How does a small helical protein grip a surface where charged, polar and greasy side chains lie side by side? Covering any polar group costs it its water, and the binder must repay that cost. Our target is a DinB-like domain-containing protein from Chloroflexota. Every structure and outcome here is computed, not measured.

The target: MGVGTISNAVYDRIGGVLERALTGLTLEQLTTQPAGPESNPIGWVAWHLARTQDHNYSILLNKPSLWVEKKWHEQFNLPENTGTGNGDSLEIVRAFDPINSDMLLSYFKAARERSREFLDNLTEEDLDSPSPESMRERDQILKVTIARVTGDLMQHIGQIAYIRGLVDEHGWYGA

The 71-residue starting binder: SLEEMVEKFIELIEGIDPDDEEGIDEVADKLFNIGDPAEKDALIRAIRKRISPEYRSIFMEIVELSAAKKN

Predicted structure:
Amino acid sequence: MGVGTISNAVYDRIGGVLERALTGLTLEQLTTQPAGPESNPIGWVAWHLARTQDHNYSILLNKPSLWVEKKWHEQFNLPENTGTGNGDSLEIVRAFDPINSDMLLSYFKAARERSREFLDNLTEEDLDSPSPESMRERDQILKVTIARVTGDLMQHIGQIAYIRGLVDEHGWYGA
Amino acid sequence: SLEEMVEKFIELIEGIDPDDEEGIDEVADKLFNIGDPAEKDALIRAIRKRISPEYRSIFMEIVELSAAKKN
């Protein structure tokens, strides 16, 4: 049993929650801002979750991102050089087209294969190793990088679960 | 009206040459100069719903350029 076992269980739980949250949502539900006009829509947060996992674990594996290598950018009708969504203005967030729930889930599943590959091969000796150079402004030590990335994804799945509760049945009373 | 602005912007975007940097920037200026944030946000969402998929990348570039502009 490797040192990545608990982390893999966390990512599997994130995937299960994401599937339950997104399954059956319409494009309107994916793009609405039920927490207010300055809040992120669930579809954007789900894309950001998958894109961030792809980005970070591709760097950790020293591989091109799936966004580029597997042409996920084409599936979302976006350029190869699209960022992770960090720092995007509300205008960009509102303009974002998540396509549909199945597309978002498929991209997450692809990104999950990157995190699984990395975590399955993680050794105890690796934990105190330096992080990749490009990540060292944030974290110097690999175990801290893994904790930060995992925590960021947990924060986003928490946001998704909250938004999902606001989307369902909102406005169904009609007046 | 919002519908008139949406139609105008879609016509501008769907007629644009992707290599025409000046033309793209001119549309970004038009979007930037919509002073009312609520009106701009409604416009962006309405364009997103109607824009043809082949022009989505140009639309996103225009939104990004508009958001980066300063007075």

Each design changes the best so far, which we call the parent sequence.

## Position 41

Does D41Y, in helix 3, make a better binder or a worse one? A worse one, by prediction. Neither version settles into a reliable pose, so contacts cannot tell us why. We keep aspartate.

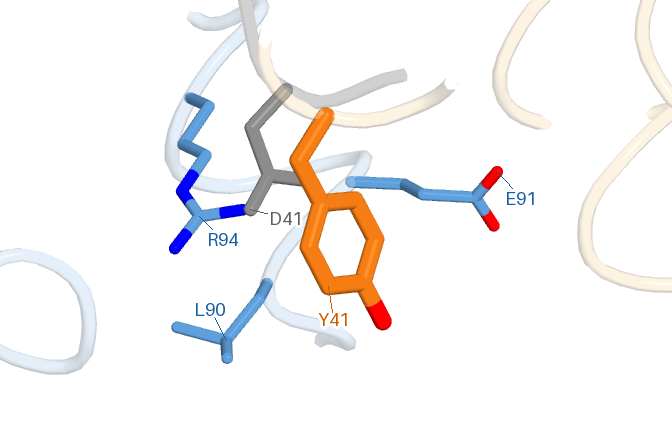
D41Y near target L90, E91 and R94, with the old side chain gray, the new one orange and target residues blue. The close-ups each come from a single predicted structure, whose polar contacts are dashed; the discussion ignores those that don't recur across predictions.

## Position 53

Could P53A give a tighter hold? Yes, the predicted hold is tighter. A defined pose emerges, with A53 in helix 4 only grazing target N77. Losing proline's rigid ring may let the helix settle differently. This becomes the parent sequence.

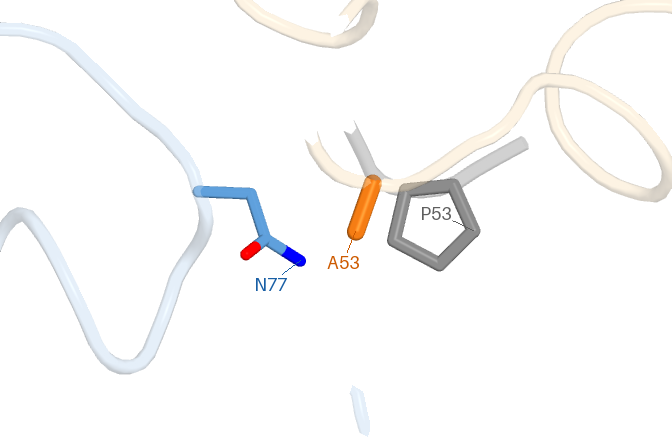
P53A beside target N77.

## Positions 44 and 45

Is I44Y with R45L neutral? No, it is predicted to be severely detrimental. In helix 3, I44 rests against target E91, R94 and A95, while R45 forms a salt bridge with target E28 and a hydrogen bond to the T31 backbone. Tyrosine may crowd its neighbours, and leucine can make neither polar link. The pose becomes uncertain, and either change could be responsible.

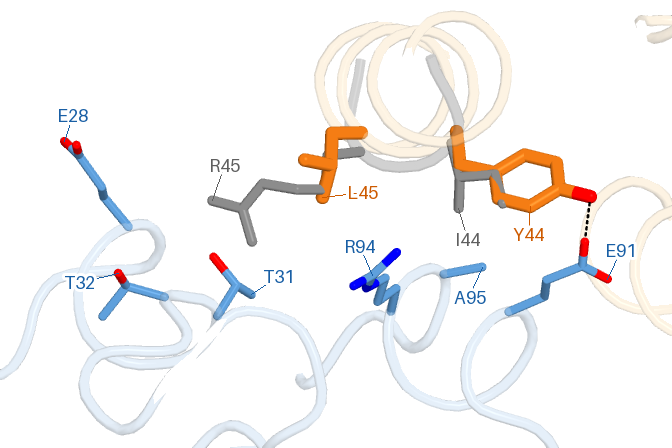
I44Y and R45L among target E28, T31, E91, R94 and A95.

## Position 45

Good or bad for binding: R45E? Bad, the prediction says. Glutamate puts a negative charge where arginine pairs with target E28, plausibly turning attraction into repulsion. No dependable pose remains, and arginine stays.

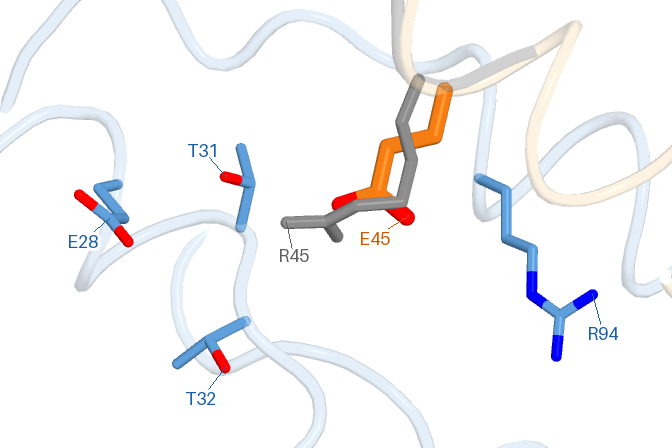
R45E near target E28, T31, T32 and R94.

## Positions 45 and 56

Is R45N with R56L worth synthesizing? No, it is expected to bind far worse. R56, in helix 4, lies against target N77 and forms a salt bridge with D97. Neither replacement is charged, so this bridge and that of R45 are both forfeited, which may explain why the pose dissolves.

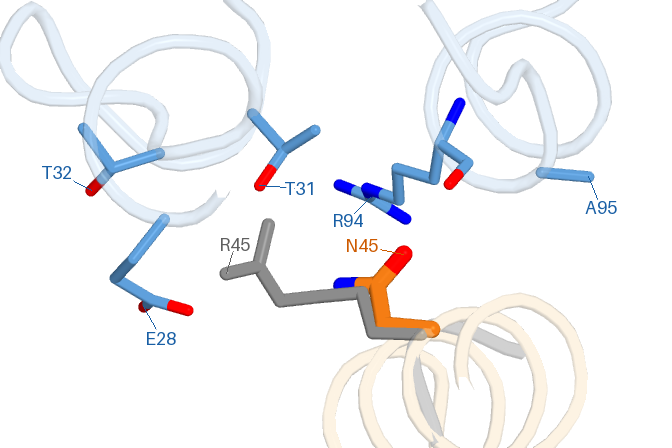
R45N, overlaid on the parent's pose, near target E28, T31 and R94.

## Position 63

Does V63I favour binding or disfavour it? It strongly disfavours predicted binding. V63, in helix 4, nestles against target E91, I92 and A95. One extra carbon leaves no clear pose, suggesting there is little spare room.

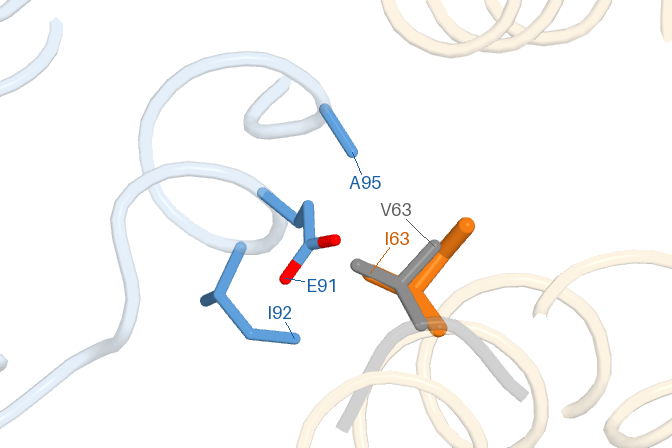
V63I against target E91, I92 and A95.

## Positions 40, 53 and 63

Do K40R, A53K and V63A together improve the binder or worsen it? They worsen it greatly in prediction, and the pose is lost. K40 in helix 3 pairs with target E91, as arginine in principle could. Lysine adds bulk and charge near target N77, and alanine may leave a gap where V63 packs. We cannot separate these effects.

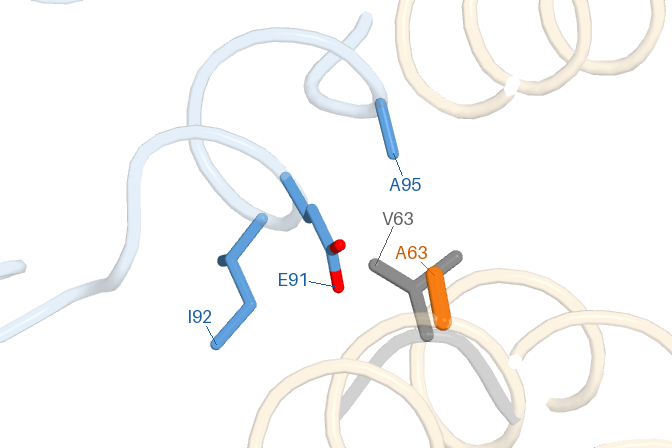
V63A, overlaid on the parent's pose, beside target E91, I92 and A95.

## Positions 48 and 63

Could R48E with V63F tighten the hold? No, the modelled hold is far looser, without a settled pose. From helix 3, R48 lies across target T31, A95, F96 and D97, hydrogen bonding to T31 and the R94 backbone. Glutamate cannot donate those bonds, and phenylalanine probably overfills valine's space.

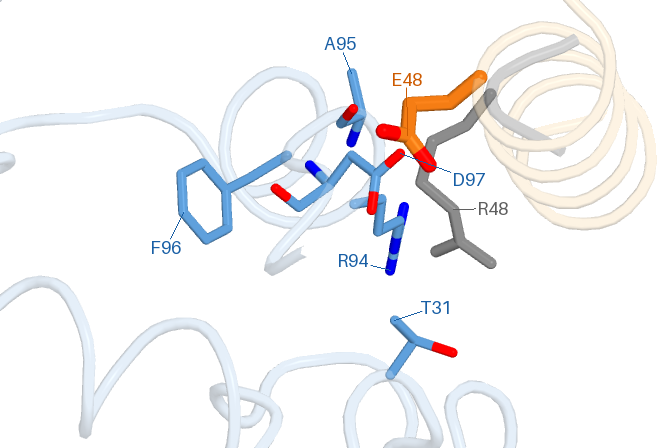
R48E, overlaid on the parent's pose, among target T31, R94, A95, F96 and D97.

## Positions 7 and 57

Is E7D with S57P neutral? No, it is predicted to be beneficial. Position 7, in helix 1, has no lasting target contact either way. In helix 4, S57 only brushes target N77, L78 and P79, whereas proline presses against N77 and P79. Its nonpolar ring seems to suit this loop, though it is not tested alone. Both changes carry forward.

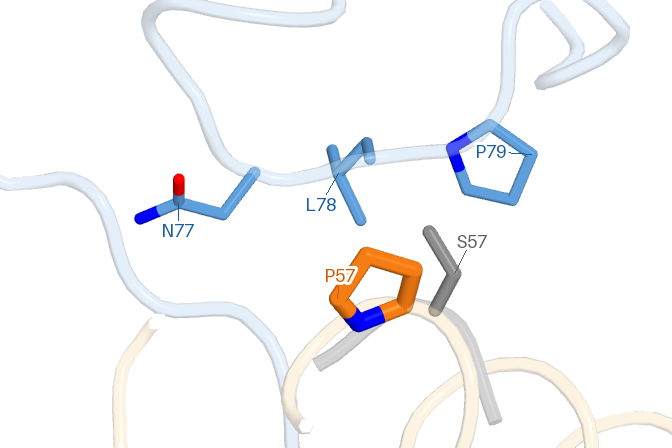
S57P beside target N77, L78 and P79.

## Positions 63 and 64

Good or bad: V63T with E64L? Very bad, as computed. Threonine keeps valine's shape but brings a hydroxyl to a largely nonpolar contact, while leucine replaces a glutamate that leans on target I92. Either could account for the pose slipping away.

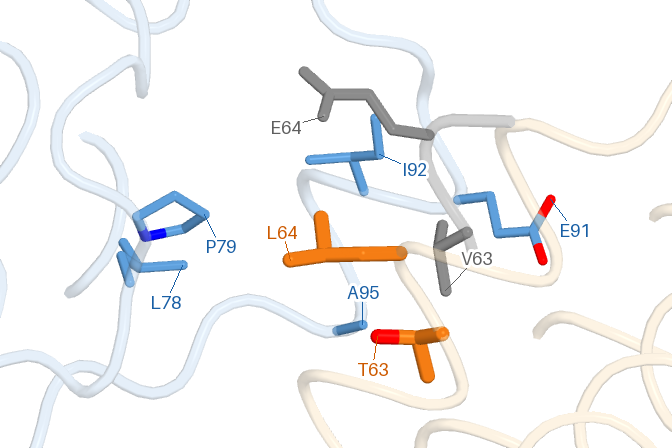
V63T and E64L near target L78, P79, E91, I92 and A95.

## Positions 56 and 62

Is R56K with I62V worth making? Yes, probably, as predicted binding improves. Lysine keeps the salt bridge to target D97 and the contact with N77, though it no longer packs against D97. Position 62 makes no persistent target contact, but binder A67 now meets target I92, hinting that helix 4 shifts. We keep both changes.

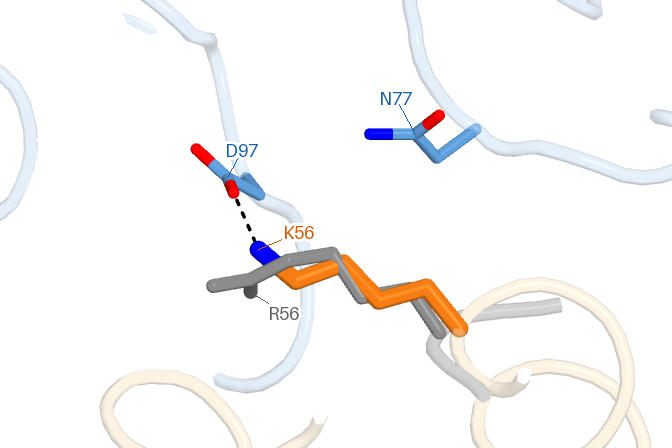
R56K with target N77 and D97.

## Positions 59 and 60

Does F59V with M60D favour binding? It heavily disfavours it in the prediction, leaving no reliable pose. In helix 4, F59 covers target A95, and M60 reaches L78, A95 and F96. Valine offers less surface, and aspartate would probably pay dearly to shed water against this greasy patch.

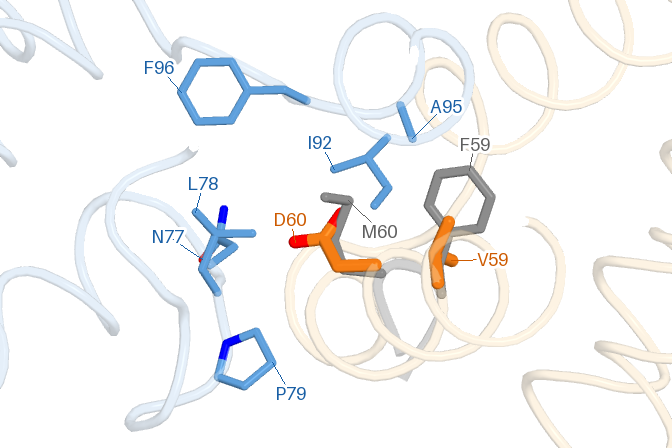
F59V and M60D, overlaid on the parent's pose, near target L78, A95 and F96.

## Positions 41, 45 and 46

Do D41S, R45K and A46E make a better or a worse binder? A better one, by prediction. Serine trades a salt bridge with target R94 for a hydrogen bond and stays packed against it. By now R45 hydrogen bonds to target Q33, close to the like charge of R94. Lysine does the same and also packs against R94. Position 46 stays clear of the target, while binder R48 picks up contact with target F96. Closer packing may explain the gain, and all three changes carry forward.

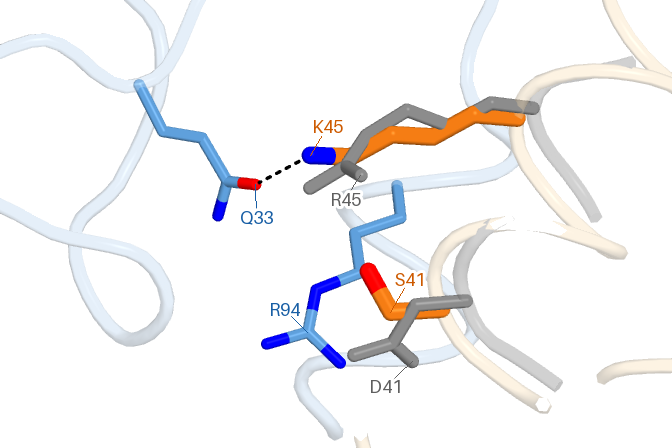
D41S and R45K with target Q33 and R94.

## Positions 51 and 61

Could I51L with E61Q give a tighter hold? Yes, the computed hold tightens. Their own contacts explain little: loop position 51 stays off the target, and position 61 still just skims target P79. Elsewhere, binder P57 gains target L78 and M60 gains target F96, while K56 leaves target N77. A subtle reseating of helix 4 may be responsible. This is the new parent sequence.

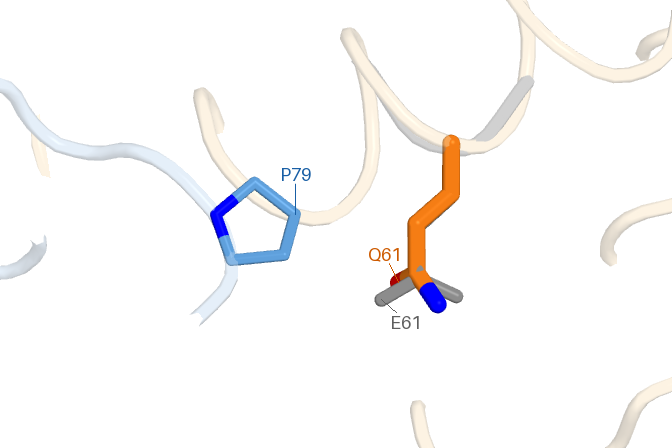
E61Q beside target P79.

## Positions 45, 53 and 57

Is the combination of K45M, A53V and P57Y neutral? No, it is predicted to be highly detrimental. Methionine stays against target R94 but loses the hydrogen bond to Q33. Valine, like alanine, only grazes target N77. Tyrosine keeps target L78 and P79 but gives up N77, and binder M60 loses target F96. A new salt bridge from binder K49 to target E28 apparently cannot compensate, so the parent sequence stands.

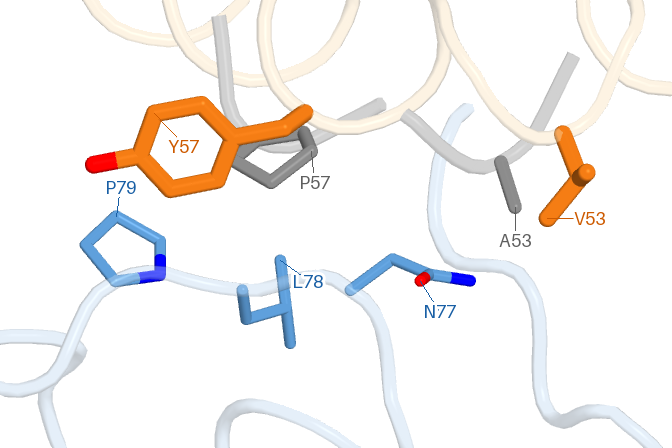
A53V and P57Y near target N77, L78 and P79.

## What the target wants

The best design is the one that adds I51L and E61Q. It has a confidently modelled interface and is predicted to bind far better than the start.

Its sequence: SLEEMVDKFIELIEGIDPDDEEGIDEVADKLFNIGDPAEKSALIKEIRKRLSAEYKPIFMQVVELSAAKKN

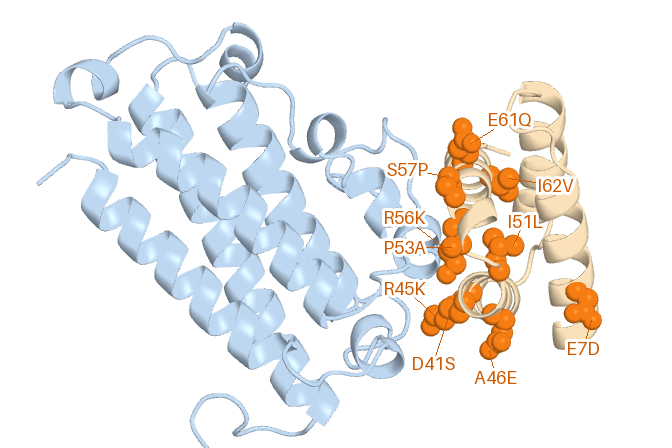
The final complex, with the target pale blue, the binder pale orange and side chains that differ from the start as orange spheres.

So what do the predictions favour? Helices 3 and 4 carry the interface. They offer nonpolar I44, F59, M60 and V63 to the target surface around L78, I92, A95 and F96, with E64 also resting on I92. Proline at binder position 57 fits the target loop from N77 to P79, and alanine is preferred to proline at 53.

Around this core, the predictions favour serine at 41 to hydrogen bond with target R94, a long positive donor at 45 for target Q33, arginine at 48 for target T31 and the R94 backbone, and a positive charge at 56 for target D97.

They argue against tyrosine at 41, a negative charge at 45 and even slight extra bulk at 63. Removing positive charge at 45, 48 or 56, putting charge at 60, or placing tyrosine at 44 or 57 also looks risky, though that evidence comes from combined changes.